# Side-chain chemistry at the interface between a minibinder and a PIN domain protein

A surface that mixes nonpolar and charged groups poses a chemical problem: a binder must cover the hydrocarbon while compensating any polar groups it strips of water. The target, a PIN domain protein from Hyphomicrobiales, presents such a surface, built mainly from helices.

Target sequence: MTSTFFLDTNVLIYSRDPGAKQKQERAKIWLNALIETKPPVINLQVINEFCHVALRKLPHLDVETVRADAEGLRIWGDTPIDYETLTDAWQIREAAGYQWFDCVLLAAAQNLGCSHFLSEDMRHGHVVNGIIIVNPFIALPGDFMLRD

The binder is a 93-residue minibinder that meets the target through its first and third helices.

Starting sequence: MSRRLTPAEREFEEAFERVRAKAAYFFYLLLVEPDVSSERLFEVLEEVKDLYAEFKRDFKDLADEGDEDIEEAIRLLRIAVELFEREVRRRAR

This is the structural model for those sequences.
Amino acid sequence: MTSTFFLDTNVLIYSRDPGAKQKQERAKIWLNALIETKPPVINLQVINEFCHVALRKLPHLDVETVRADAEGLRIWGDTPIDYETLTDAWQIREAAGYQWFDCVLLAAAQNLGCSHFLSEDMRHGHVVNGIIIVNPFIALPGDFMLRD
Amino acid sequence: MSRRLTPAEREFEEAFERVRAKAAYFFYLLLVEPDVSSERLFEVLEEVKDLYAEFKRDFKDLADEGDEDIEEAIRLLRIAVELFEREVRRRAR
Repeated sequence: MTSTFFLDTNVLIYSRDPGAKQKQERAKIWLNALIETKPPVINLQVINEFCHVALRKLPHLDVETVRADAEGLRIWGDTPIDYETLTDAWQIREAAGYQWFDCVLLAAAQNLGCSHFLSEDMRHGHVVNGIIIVNPFIALPGDFMLRD
Repeated sequence: MSRRLTPAEREFEEAFERVRAKAAYFFYLLLVEPDVSSERLFEVLEEVKDLYAEFKRDFKDLADEGDEDIEEAIRLLRIAVELFEREVRRRAR
């Protein structure tokens, strides 16, 4: 498989949020498509952000559930952020101008060899250091994944 | 320049990815499919455990010889399987 998708934290949050309705459904469609071909990739920063947001905004998930979710998410990826990744993030910020955490996650995706970055908040179709940004609420998995 | 993998490193990476992919699929079911039956969870978990046992059998000696990448892979998979077993038991009650 040549396409590897890094997930922005929001995709995980929407997938666990019944109140998000259409966004939950679209997040699930994407996660199902990715898991059927090549598991999505995340890192420890995404897991950390998931915990922060879930504890604040998903009250239907108790603390034990969020902790178990975080522990299990490690199988999708738990690489920590090192200082070299922050150095790469500064280059991305200078080139593309995205918010700092987005630049850090793009740098992490680059260092993990991902080809795509699944994100609502960055410009759909923008190519940053060879990584194609895909908005899961603009595109469907069939647009990118049928060719392995 | 990207480092080229040796045949042994490639064999390890392929074997690890096979187990990790099945484990990742199992966790997808736990995370995203709240209505999945206990029977389906048991079935997929047994597949994960079989693949993990094969992986551990094939690579344990290299890990014991101090290969840190293999040690970490076994540790990650063991922790995942232990979590998955707890979650399946909790839901079966």

All structures and binding outcomes described here are computed, and none has been tested by experiment. Each step makes a change to the template, the best binder design up to that point.

## Arginine 75 to glutamine

Changing arginine 75 to glutamine is predicted to be neutral for binding. On helix 3, binder Arg75 lies near the like charge of target Arg74, whereas glutamine makes no lasting contact. Any repulsion relieved is apparently minor, and the template keeps arginine.

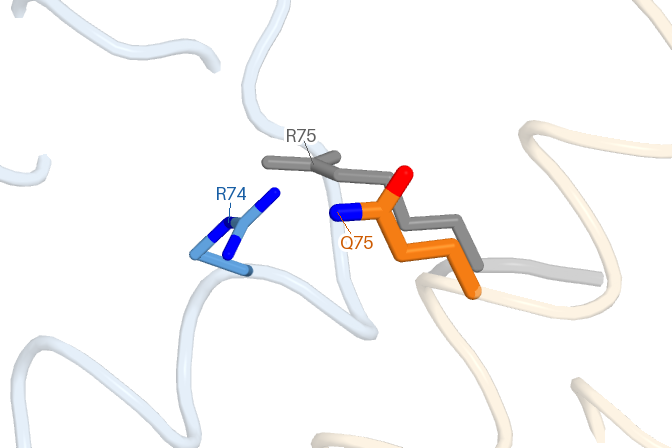
Arginine 75 to glutamine beside target Arg74, with the old side chain in gray, the new one in orange and target residues in blue. Each close-up shows one of several predicted models, with close polar atoms joined by dashes; some don't hold up in repeat predictions, and the text doesn't count them.

## Arginine 20 to tyrosine

The arginine 20 to tyrosine variant is expected to be far less able to bind. On helix 1, Arg20 rests against target Ile75 and hydrogen bonds to its backbone. Tyrosine preserves these interactions and reaches target Pro39, but binder Leu76 loses contact with target Arg74. The rigid ring may shift how the helices sit, although the contacts hardly explain so large a loss. Arginine stays.

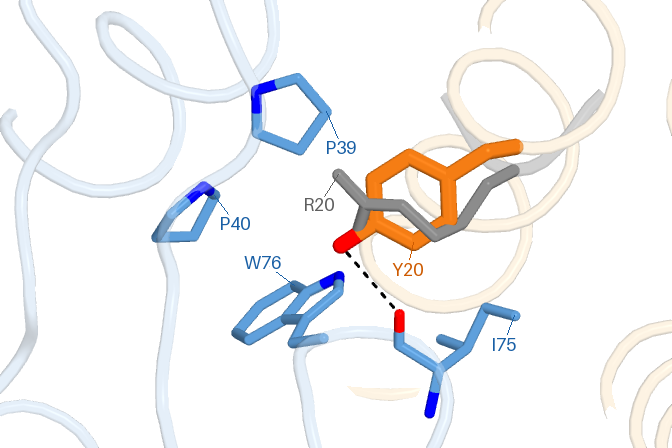
Arginine 20 to tyrosine, with target Pro39, Pro40, Ile75 and Trp76.

## Valine 32 to isoleucine

With valine 32 changed to isoleucine, binding is expected to stay level with the template. Either helix 1 residue touches target Lys28 and hydrogen bonds to it through the binder backbone. The larger isoleucine also reaches target Leu31, to no evident benefit, and is not adopted.

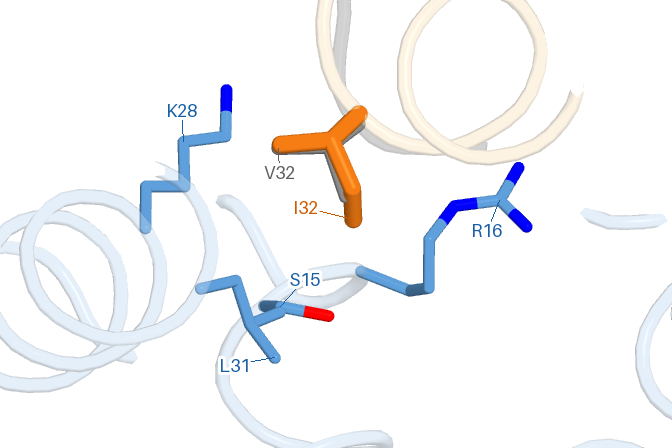
Valine 32 to isoleucine, with target Ser15, Arg16, Lys28 and Leu31.

## Glutamate 72 to arginine

Changing glutamate 72 to arginine is computed to be neutral. Glutamate on helix 3 only grazes target Arg74, and arginine finds no stable partner, while binder Arg75 ceases to lie near that target residue. Tolerance of a charge reversal suggests a peripheral position. Glutamate remains.

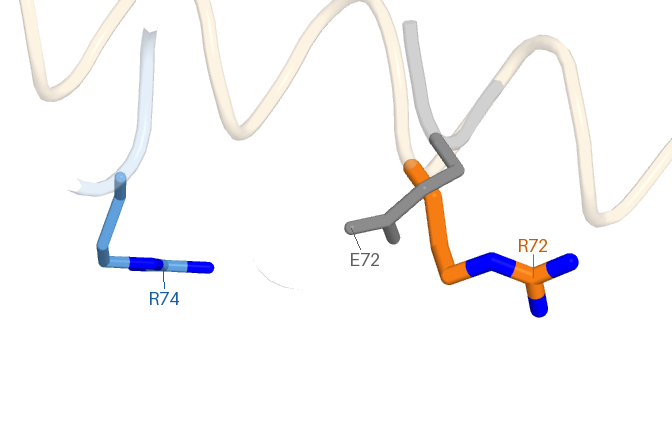
Glutamate 72 to arginine, with target Arg74.

## Tyrosine 25 to serine

The tyrosine 25 to serine variant is predicted to be much less able to bind. The ring on helix 1 lies against target Ile35, which the short, polar serine scarcely reaches. Uncovering this nonpolar side chain is the likely cost, and the template keeps tyrosine.

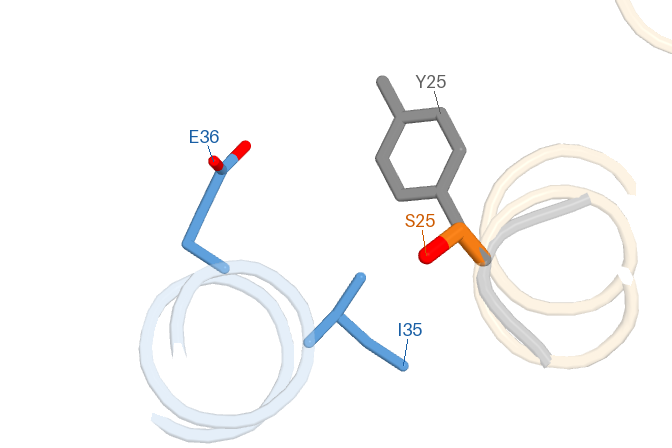
Tyrosine 25 to serine, with target Ile35 and Glu36.

## Leucine 31 to threonine

Once binder leucine 31 is changed to threonine, binding is expected to increase. Leucine on helix 1 contacts target Arg16, Asp69 and Trp76, with a hydrogen bond from its backbone to Arg16. Threonine also hydrogen bonds to Arg16 and touches Asp69, and its small, hydroxyl-bearing side chain may fit these charged neighbors more comfortably.

The gain could also reflect a resettling of the interface, since binder Ala24 now lies against target Trp76 and binder Val32 against target Ser15. It comes even though binder Arg86 loses its salt bridge to target Glu71 and binder Glu87 approaches the like charge of target Glu64. Thr31 enters the template.

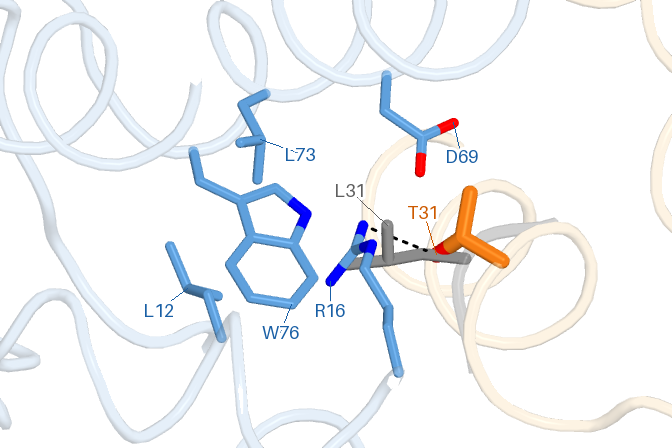
Leucine 31 to threonine, with target Leu12, Arg16, Asp69, Leu73 and Trp76.

## Leucine 83 to histidine

Changing leucine 83 to histidine is predicted to be unfavorable. Both residues meet target Ala68 and Glu71 from helix 3, and histidine adds hydrogen bonds to the target backbone at Ala68 and Gly72. Elsewhere, binder Arg20 and Ala24 gain contacts with target Pro39 and Ile35, respectively. However, binder Tyr25 parts from target Ile35, binder Leu76 parts from target Arg74, and binder Val32 loses its hydrogen bond to target Lys28. This rearrangement may outweigh the new bonds, and leucine stays.

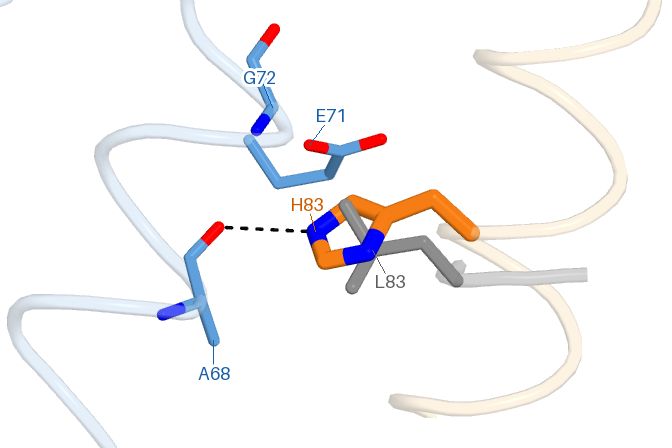
Leucine 83 to histidine, with target Ala68, Glu71 and Gly72.

## Alanine 21 to serine

The alanine 21 to serine variant is expected to bind far less well. Both residues touch target Pro39 from helix 1. Binder Arg86 regains its salt bridge, while binder Ala23 loses contact with target Ile75 and binder Arg91 loses a salt bridge to target Asp69. These shifts do not clearly account for the size of the effect. Alanine is retained.

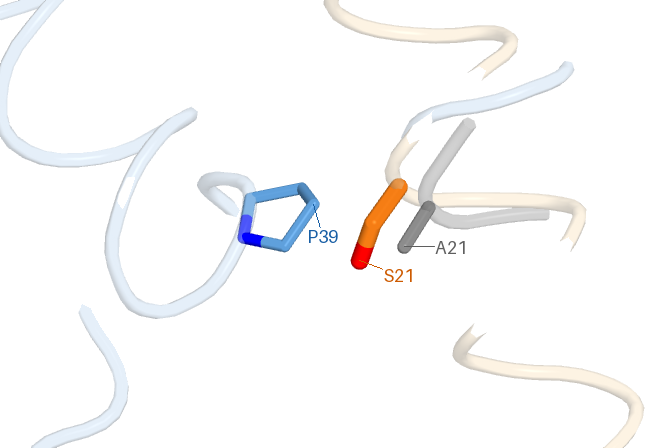
Alanine 21 to serine, with target Pro39.

## Tyrosine 28 to phenylalanine

With tyrosine 28 changed to phenylalanine, binding is expected to fall far below that of the template. Either ring on helix 1 covers target Leu31, Asn32 and Ile35, and again binder Arg86 gains a salt bridge as binder Arg91 loses one. The hydroxyl seems to matter, but the reason is unclear: its hydrogen bond to target Asn32 appears in the starting design and not in the current template. Tyrosine stays.

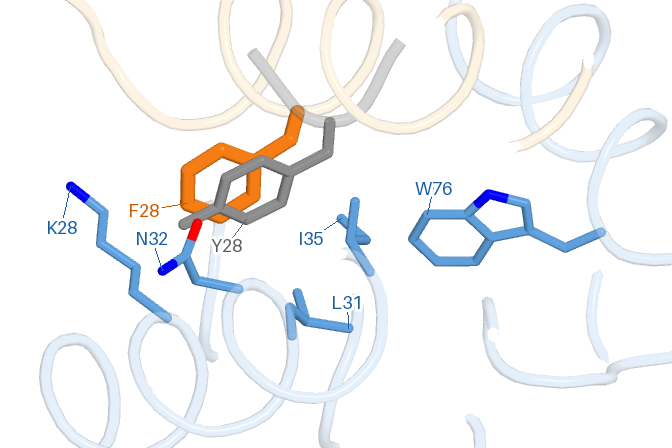
Tyrosine 28 to phenylalanine, with target Lys28, Leu31, Asn32, Ile35 and Trp76.

## Phenylalanine 27 to histidine

Changing phenylalanine 27 to histidine is predicted to be favorable. Phenylalanine on helix 1 sits among target Asp69, Gly72, Leu73 and Trp76. Histidine still lies against Gly72 and Leu73, but hydrogen bonds to Trp76 and to the side chain and backbone of Asp69. It plausibly satisfies polar groups that a phenyl ring merely covers. Binder Glu72 also gains a salt bridge to target Arg74, while that between binder Arg91 and target Asp69 disappears. His27 joins Thr31 in the template.

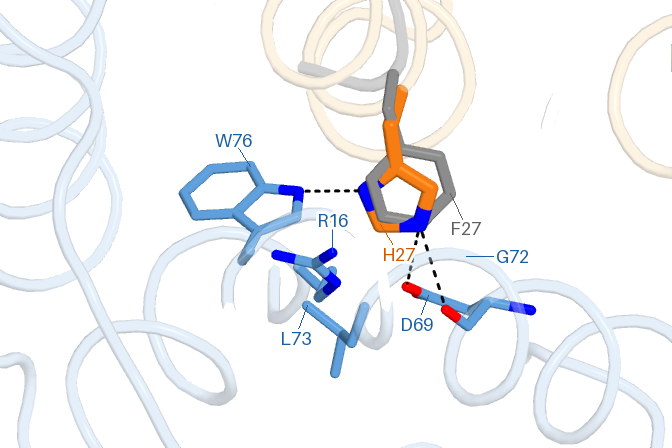
Phenylalanine 27 to histidine, with target Arg16, Asp69, Gly72, Leu73 and Trp76.

## Leucine 83 to histidine, with His27 present

On this template, the leucine 83 to histidine variant is predicted to bind about equally well. Histidine again bonds to the target backbone at Ala68 and Gly72, while binder Glu72 loses its salt bridge and binder Arg90 no longer rests against target Glu64. The earlier losses on helix 1 do not recur, which may explain the milder outcome. Leucine is kept.

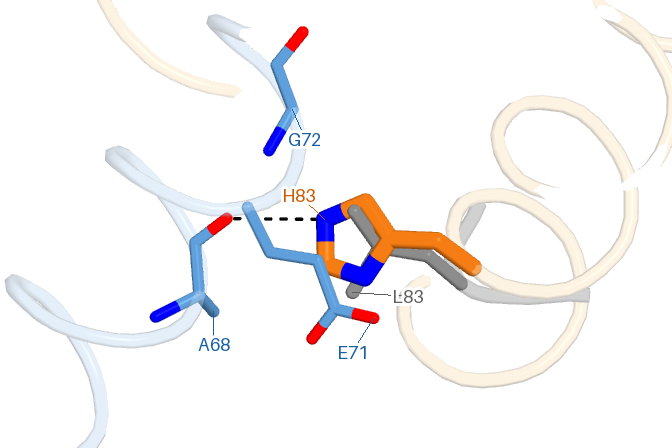
Leucine 83 to histidine, beside target Ala68, Glu71 and Gly72.

## Alanine 21 to glutamate

Once alanine 21 is changed to glutamate, binding is expected to hold level. Contact with target Pro39 persists, and the template keeps alanine. Because a larger, charged residue is tolerated, albeit on a newer template, neither size nor polarity alone explains the serine result.

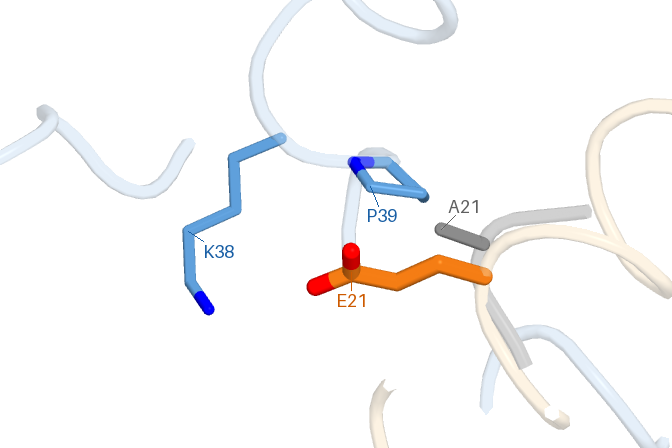
Alanine 21 to glutamate, with target Lys38 and Pro39.

## Threonine 31 to phenylalanine

Changing threonine 31 to phenylalanine is modeled as neutral. The ring gives up the hydrogen bond to target Arg16 but spreads over target Thr65, Ala68 and Asp69. Broader packing may offset the lost bond, so the advantage of threonine over leucine is unlikely to reflect a need for small size or polarity. Threonine remains.

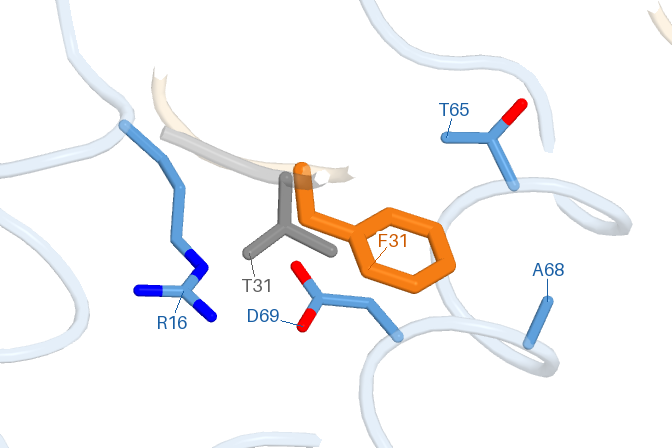
Threonine 31 to phenylalanine, with target Arg16, Thr65, Ala68 and Asp69.

## Arginine 90 to leucine

The arginine 90 to leucine variant is expected to be about as able to bind as the template. Arginine on helix 3 forms a salt bridge with target Glu64 and a hydrogen bond with target Thr65. Leucine has no persistent contact, and the salt bridge of binder Glu72 also lapses. These pairings seem to add little, perhaps because water competes for them. The template is unchanged.

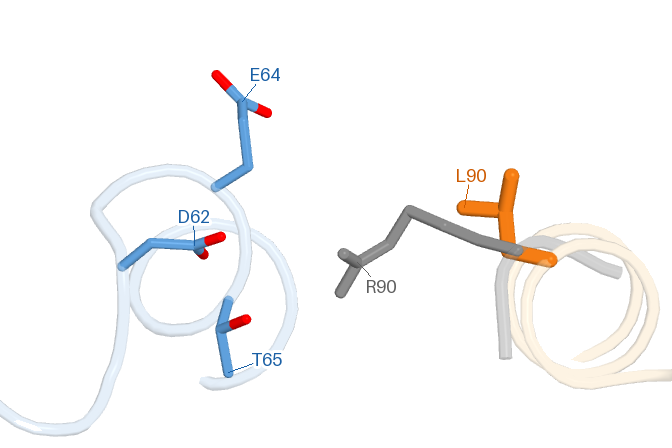
Arginine 90 to leucine, with target Asp62, Glu64 and Thr65.

## Tyrosine 25 to phenylalanine

With tyrosine 25 changed to phenylalanine, predicted binding stays level. Both rings cover target Ile35. Taken with the serine variant, this suggests that the ring matters here and the hydroxyl is dispensable, unlike at binder position 28. The template retains tyrosine.

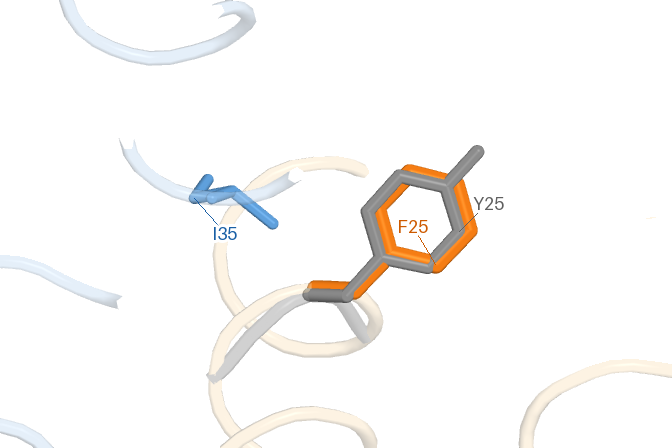
Tyrosine 25 to phenylalanine, with target Ile35.

## Histidine 27 to asparagine

Changing histidine 27 to asparagine is predicted to be unfavorable. Asparagine touches target Gly72 and Trp76 and still hydrogen bonds to the latter, but loses the bonds to target Asp69 and the contact with target Leu73. The salt bridge of binder Glu72 is also lost. Polarity apparently needs the reach and shape of the ring, and histidine stays.

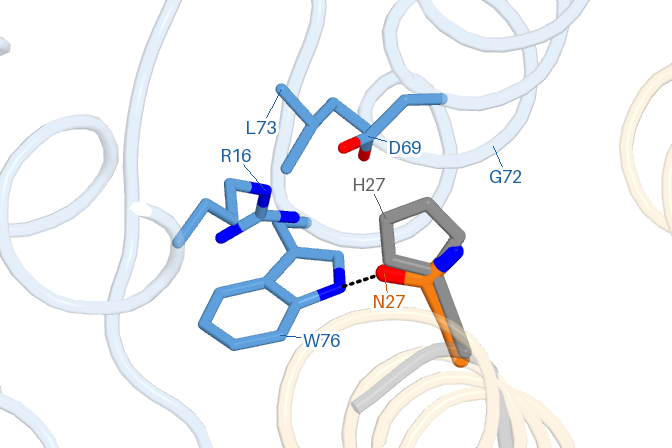
Histidine 27 to asparagine, with target Arg16, Asp69, Gly72, Leu73 and Trp76.

## Alanine 24 to glutamate

The alanine 24 to glutamate variant is predicted to be far less able to bind. The alanine methyl on helix 1 fits against target Trp76. The variant cannot be placed reliably on the target, so its contacts are unknown, but a long, charged side chain probably suits this close, nonpolar setting poorly. Alanine is kept.

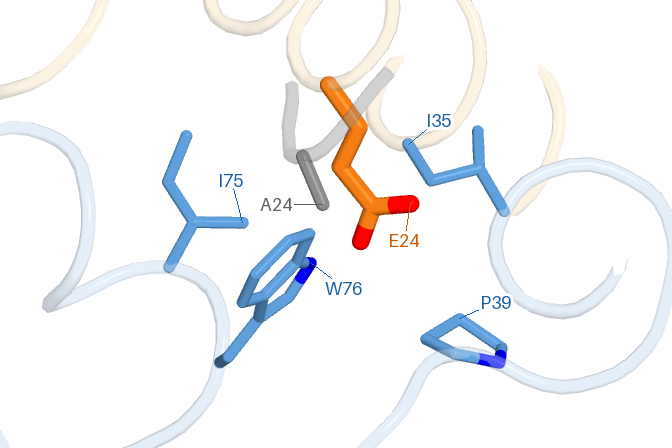
Alanine 24 to glutamate, with target Ile35, Pro39, Ile75 and Trp76.

## The resulting design and the preferences of the target

The best design overall carries leucine 31 to threonine and phenylalanine 27 to histidine. It is predicted to bind better than the starting design, and its interface is modeled with confidence.

Final sequence: MSRRLTPAEREFEEAFERVRAKAAYFHYLLTVEPDVSSERLFEVLEEVKDLYAEFKRDFKDLADEGDEDIEEAIRLLRIAVELFEREVRRRAR

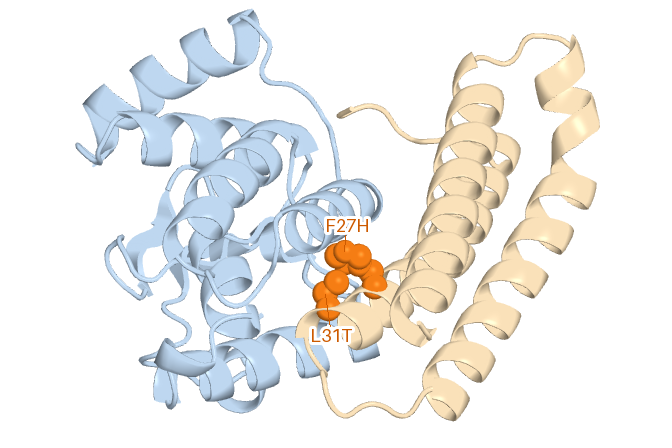
The final complex, with the target in pale blue, the binder in pale orange and the changed side chains as orange spheres.

The predictions favor an interface carried mainly by binder helix 1, with arginine at position 20 against target Ile75, a small alanine at 24 against target Trp76, an aromatic ring at 25 over target Ile35, and tyrosine specifically at 28. Near target Asp69, they favor histidine at binder position 27, which combines packing with hydrogen bonding, and threonine at 31, where phenylalanine does about as well. Binder position 21 accepts alanine or glutamate.

The changes to avoid, on these predictions, are tyrosine at binder position 20, serine at 21 or 25, glutamate at 24, asparagine at 27 and phenylalanine at 28. On helix 3, the charges at 72, 75 and 90 appear individually dispensable, and histidine at 83 does no better than leucine, and on one template worse, despite its added hydrogen bonds.